Biochemist: The target is the YjcQ protein from Bacillaceae: MNRRKLIFSILKEVEKSEYPTFADYDISKDQYGDIIDLMISNKLVSNASVVRGGRGNKVQMIFLDKAKITLQGLDYLEENNIWLKTYRGLPEVKEWIKLVP

The starting minibinder is: MSKLLEKLLELSKDKPELKEFVQNMLNIIDKIFERLDEKYMSKGIVKSVNQYTKEEFMEAAKELGKEEGITEKDAEIAYEIIYGN

Backbone model:
Amino acid sequence: MNRRKLIFSILKEVEKSEYPTFADYDISKDQYGDIIDLMISNKLVSNASVVRGGRGNKVQMIFLDKAKITLQGLDYLEENNIWLKTYRGLPEVKEWIKLVP
Amino acid sequence: MSKLLEKLLELSKDKPELKEFVQNMLNIIDKIFERLDEKYMSKGIVKSVNQYTKEEFMEAAKELGKEEGITEKDAEIAYEIIYGN
Repeated sequence: MNRRKLIFSILKEVEKSEYPTFADYDISKDQYGDIIDLMISNKLVSNASVVRGGRGNKVQMIFLDKAKITLQGLDYLEENNIWLKTYRGLPEVKEWIKLVP
Repeated sequence: MSKLLEKLLELSKDKPELKEFVQNMLNIIDKIFERLDEKYMSKGIVKSVNQYTKEEFMEAAKELGKEEGITEKDAEIAYEIIYGN
């Protein structure tokens, strides 16, 4: 799974007020939560959170439904422009994140 | 997208050997970025492709060379394809 493409896709969807799930990307909830935490810590999105708990400190909830892209997130999209023309959205995203740019 | 990459993609439409070459270079580029991304994301840092230096790019390519058969010449060509004018 290409983490750069995954972050790009999440940002594109949040920019459109769409909020993808881990199932949309065919990854585990823990993997998705790790990516969302990375995006939050790098200030690419705001108004998002990951709740962990229970045995093994597993991801319990991912709150993305009020997320907003930040100026840094917009910069990330512009600076990774090799994919701007090839990203087609969630219906094809599972295959897109595996493709060469 | 670099102007060189745009031209190579257009020219490759009717030239199967050029198409194969371009796809191989894009695969090399993707592997190099994945290696660089792993180094920085393990430290909690997310960088765009434009934020890596040529030195970082070439070093990652060298590290991959023994495992993936990527030569220094391939890496120089790949760099020019993604960042060239």

Where do they meet?

Structural biologist: All structures and outcomes here are computed predictions, with no binding measured. Binder V46, in a loop, rests against target I7, L38, N42 and Y76, while the binder's second helix pairs D37 and E38 with target R4 and R3.

Biochemist: On that helix, M41 lies against target R3 and L38. Would swapping the start, our first reference, for the M41D variant improve our hit?

Structural biologist: No, a predicted setback. The variant has no reliable placement. Aspartate could complement an arginine, but probably cannot replace methionine's long, nonpolar surface.

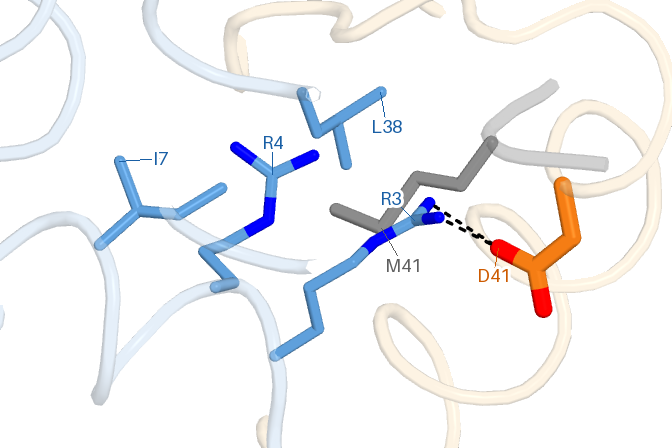
M41D beside target R3, R4, I7 and L38, with the old side chain gray, the new orange and target residues blue. In every panel, a dashed line is a polar contact in that particular model; the description keeps to bonds found in a majority of the models.

Biochemist: Helix 2's L26 grazes target V100 and P101, and loop residue S48 hydrogen-bonds to target E79. Your verdict on L26Y and S48H with M41F: tighter, looser or the same?

Structural biologist: Looser, as modelled. Y26 reaches target W83 and Y87, F41 adds target I7, and H48 meets target Y76 and E79. But the binder shifts and V46 loses target I7. The ring at 41 may compete for that space, though no change is isolated.

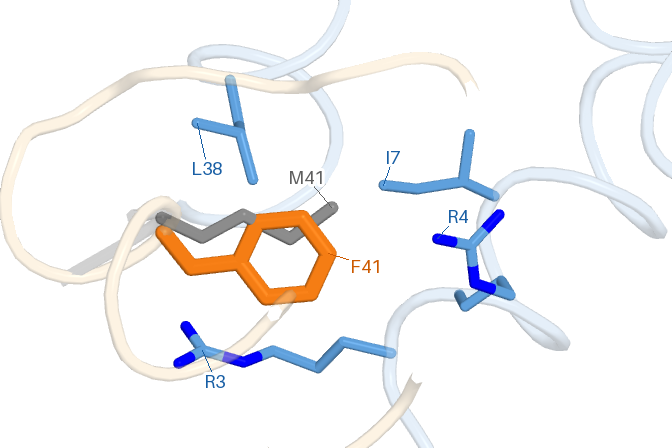
M41F near target R3, I7 and L38, with the old binder laid onto the new pose.

Biochemist: Helix 2's E34 skims target N2, while V46 supplements its packing with a backbone hydrogen bond to target N42. Is the effect of E34L with V46N on affinity positive, negative or null?

Structural biologist: Strongly negative in the prediction, with no dependable pose. Polar asparagine in a largely nonpolar pocket is the likely cause, but E34L may contribute.

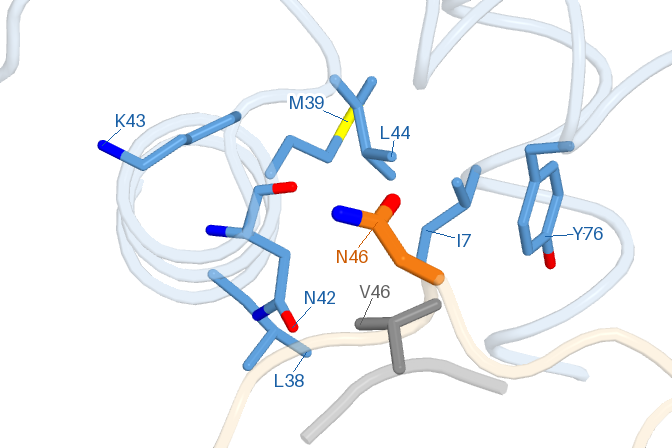
V46N among target I7, L38, N42 and Y76, with the variant laid onto the earlier pose.

Biochemist: Binder I82, in helix 4, touches the target's own I82, and M41 still lies on target R3 and L38. Would M41K with I82F improve on the reference?

Structural biologist: No, a large predicted setback, leaving the binding mode uncertain. Lysine may be repelled by target R3, although the bulkier phenylalanine could also matter.

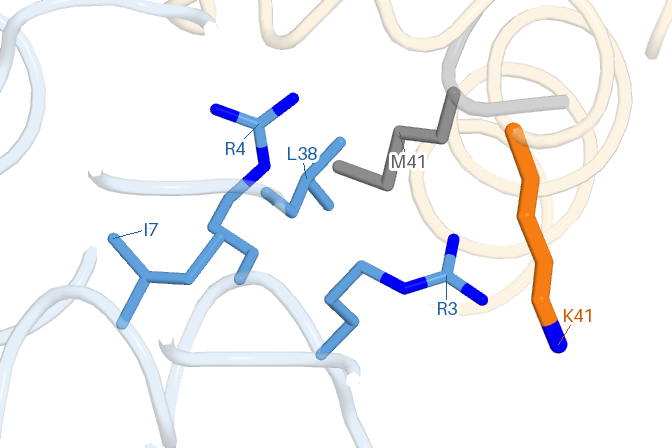
M41K beside target R3, R4, I7 and L38.

Biochemist: In the binder's loop, I45 brushes target L38 and N42, while V49 leans on target R4 and bonds through its backbone to target N80. Tighter, looser or the same with I45N and V49Q?

Structural biologist: Predicted looser. N45 stays peripheral, and Q49 turns from target R4 toward E79, N80 and N81. Binder E6 gains a salt bridge to target K85, but E38 loses its bridge to target R3. The gains apparently don't cover the losses.

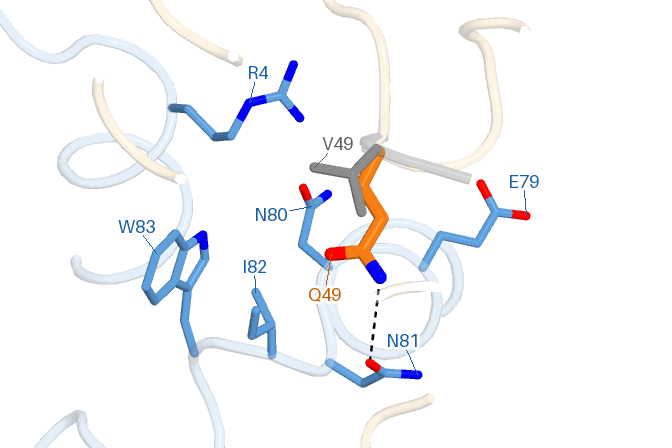
V49Q with target R4, E79, N80 and N81.

Biochemist: L26 and E34 only skirt the target, at V100 and P101 and at N2 respectively. Is L26F with E34D positive, negative or null?

Structural biologist: Null for predicted affinity, so neither is kept. F26 settles against target Y87 and L90, and D34 engages target N2 and R4. However, the binder moves and loses hydrogen bonds from M1 and D30, perhaps cancelling the benefit.

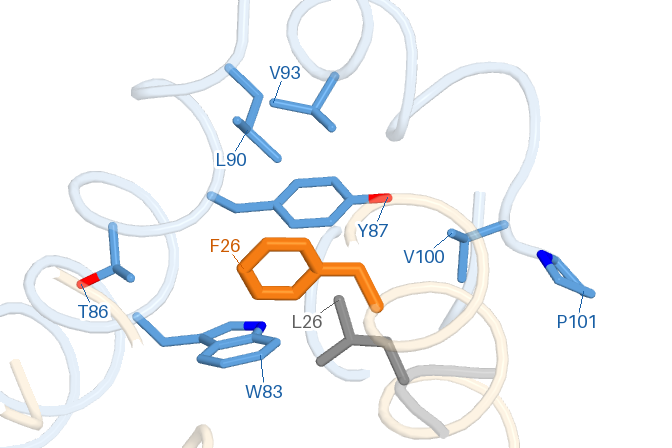
L26F with target Y87, L90, V100 and P101.

Biochemist: Binder M1 makes a backbone hydrogen bond to target N81. Would M1G improve our hit?

Structural biologist: No, it's modelled as a lateral change, and the reference stays. G1 makes no lasting contact, suggesting that this terminal bond contributes little.

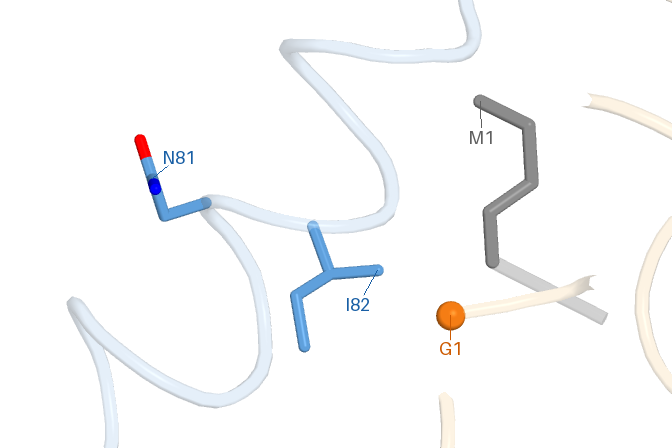
M1G near target N81 and I82.

Biochemist: The loop backbone at G44 and K47 bonds to target N42 and R4 respectively, and I45 grazes target L38 and N42. Your verdict on G44T, I45V and K47M?

Structural biologist: Much looser, by prediction, and no convincing pose emerges. Glycine may allow a backbone shape that threonine resists, but these changes can't be separated.

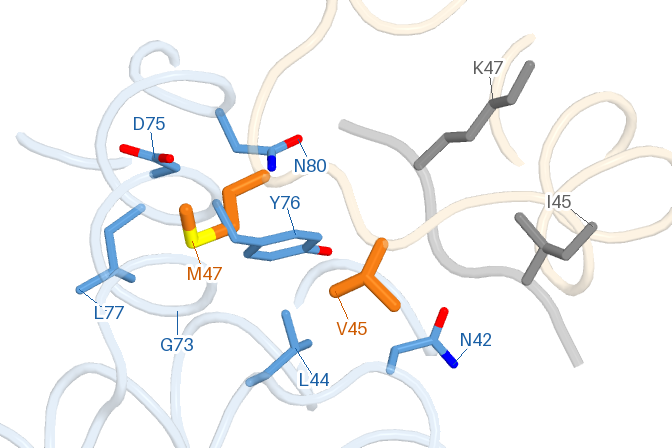
K47M and I45V near target N42, Y76 and N80, with the variant laid onto the earlier pose.

Biochemist: Helix 2's S42 has no stable partner, and M1 has its bond to target N81. Is M1D with S42D positive, negative or null?

Structural biologist: Positive for computed affinity, making this the new reference. D42 forms a salt bridge with target R3, while D1 merely brushes target I82. The binder repositions, bringing L5 onto target T86, and I29 and F33 onto target W83. The added charge pair is a plausible cause, though not isolated.

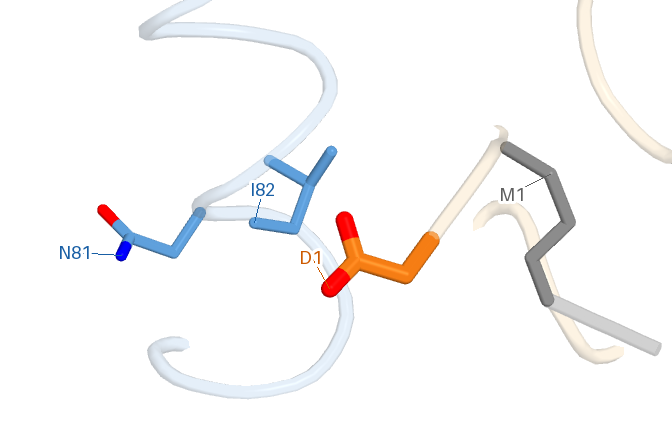
M1D near target N81 and I82.

Biochemist: E38 pairs with target R3, V46 occupies its pocket, and V49 contacts target R4 and N80. Would E38D, V46I and V49I improve on that reference?

Structural biologist: Yes, a predicted improvement, and all are carried forward. D38 keeps the salt bridge, I46 additionally reaches target L44, and I49 stays on target R4 but loses its backbone bond as the pose adjusts. Isoleucine's extra carbon may fill the pocket better, but the credit belongs to the set.

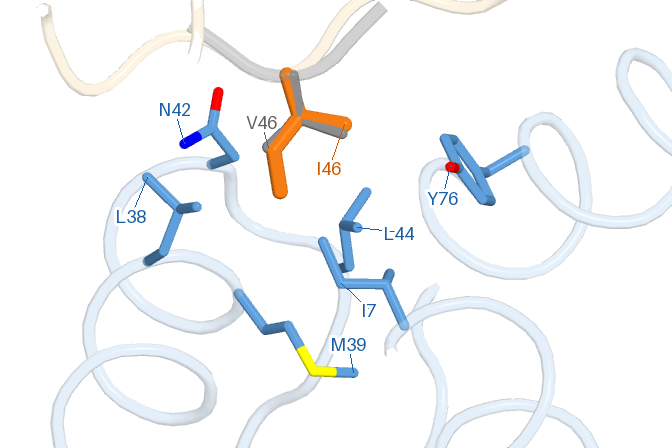
V46I among target I7, L38, N42, L44 and Y76.

Biochemist: Binder I82 now rests on target W83. Tighter, looser or the same with I82V?

Structural biologist: About the same in the prediction, so isoleucine stays. The shorter valine only grazes target I82, which suggests the tryptophan contact is dispensable here.

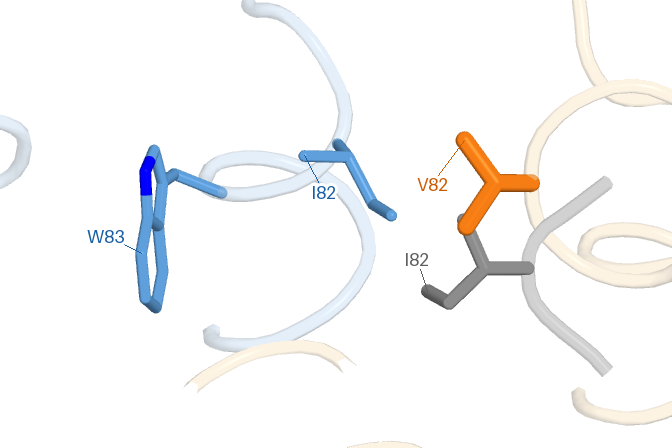
Binder I82V beside target I82 and W83.

Biochemist: V22, in helix 2, has no consistent target contact. Is V22L positive, negative or null?

Structural biologist: Positive for expected affinity, and it joins the reference. L22 reaches target T86 and L90. The binder resettles, with L5, L8 and L26 meeting target W83, Y87 and T86 respectively. Leucine's extra length probably spans a gap to this largely nonpolar surface.

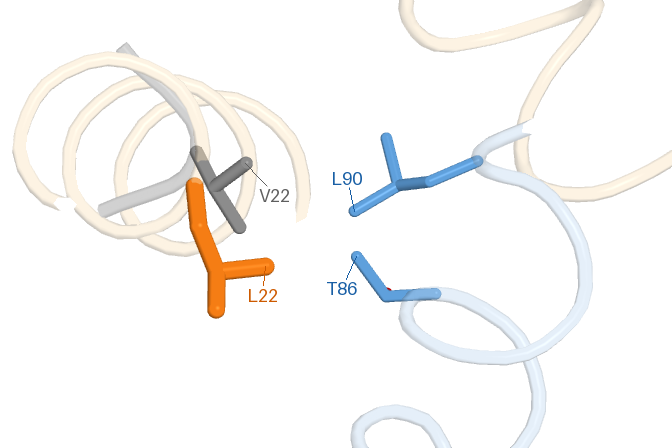
V22L with target T86 and L90, the old binder laid onto the new pose.

Biochemist: Loop residue K15 has no steady partner, K47 now skims target Y76 and N80, and helix 4's I81 lies on target T86 and G89. Would K15E, K47H and I81L improve our hit?

Structural biologist: No, a large predicted setback. E15 and H47 hardly engage, and L81 moves to target W96. In the altered pose, L8 loses target Y87, and L26 and I29 lose target T86. That lost packing may explain it, whichever change is responsible.

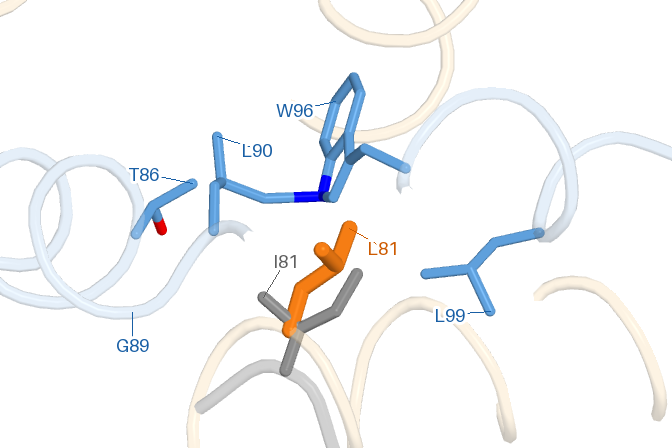
I81L with target T86, G89, L90 and W96.

Biochemist: Neither D14 in helix 1 nor I77 in helix 4 holds a target contact. Your verdict on D14T with I77E?

Structural biologist: Tighter, as computed, and both are kept. Neither new residue engages the target either. L22 gains target W83 while I49 loses some packing, but the contacts don't really explain this result.

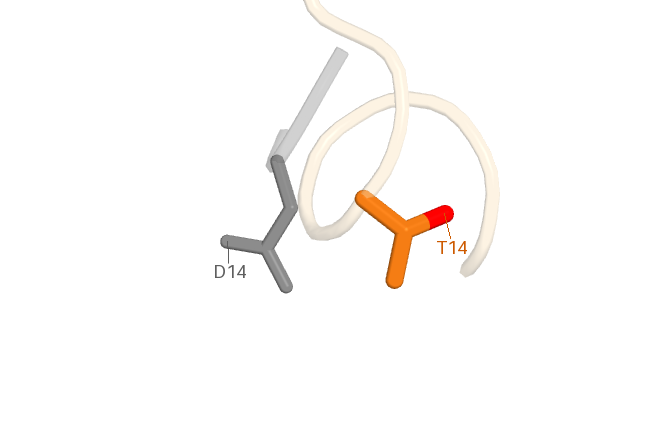
D14T, with no target residue close enough to draw.

Biochemist: L22 now nestles among target W83, T86, Y87 and L90. Is L22V positive, negative or null?

Structural biologist: Negative for predicted affinity, so leucine stays. V22 falls out of contact, and as the binder shifts, L8, K15 and L18 lose target Y87, E92 and L90 respectively. This mirrors V22L and supports the idea that reach matters here.

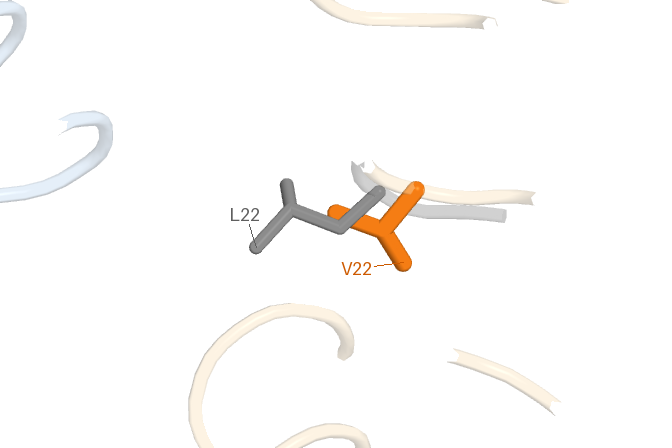
L22V, with the old binder laid onto the new pose and no target residue near enough to draw.

Biochemist: In this reference, K47 hydrogen-bonds to target R4 through its backbone. Would K47R improve our hit?

Structural biologist: No, a lateral change by prediction, and it isn't kept. R47 makes the same bond, which presumably depends little on which basic side chain is attached.

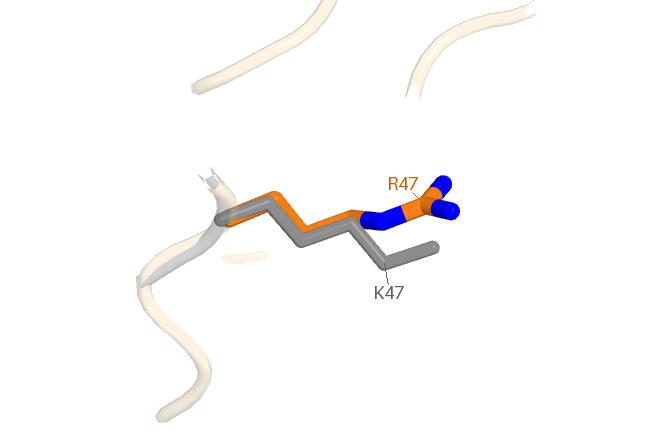
K47R, with no target residue close enough to draw.

Biochemist: Which design comes out best overall?

Structural biologist: The one carrying M1D, D14T, V22L, E38D, S42D, V46I, V49I and I77E. It is predicted to be far better than the start, with a confidently modelled interface: DSKLLEKLLELSKTKPELKEFLQNMLNIIDKIFERLDDKYMDKGIIKSINQYTKEEFMEAAKELGKEEGITEKDAEEAYEIIYGN

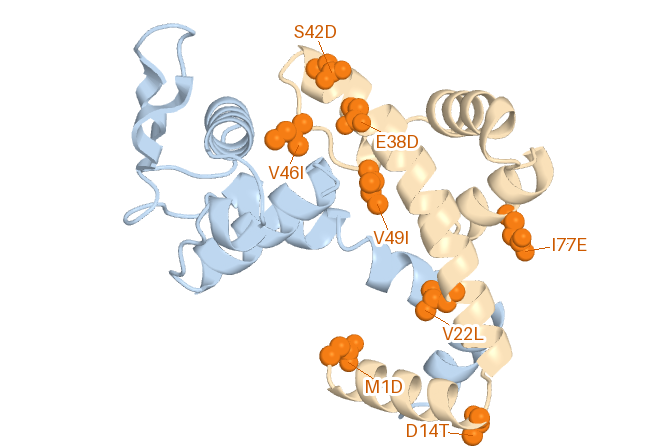
The final complex, with the target pale blue, the binder pale orange and side chains that differ from the start as orange spheres.

Biochemist: What does this target want from a binder?

Structural biologist: The predictions favor nonpolar side chains across target W83, T86, Y87 and L90. Leucine at binder position 22 is the clearest case, beating valine in both directions, with binder L8, L18, L26, I29 and I81 packing around it.

They also favor a branched hydrophobic residue at binder 46, in the pocket lined by target I7, L38, L44 and Y76, with the loop backbone bonded to target N42. Nearby, acids at binder 37, 38 and 42 pair with target R4 and R3, while methionine at 41 supplies packing.

They argue against charge at 41 and, less certainly because the changes come in groups, against a polar residue at 46 or replacing G44. Binder position 1 looks tolerant, as do conservative changes at 47 and 82. New contacts alone are a poor guide, since a variant can gain them locally while losing others across the interface.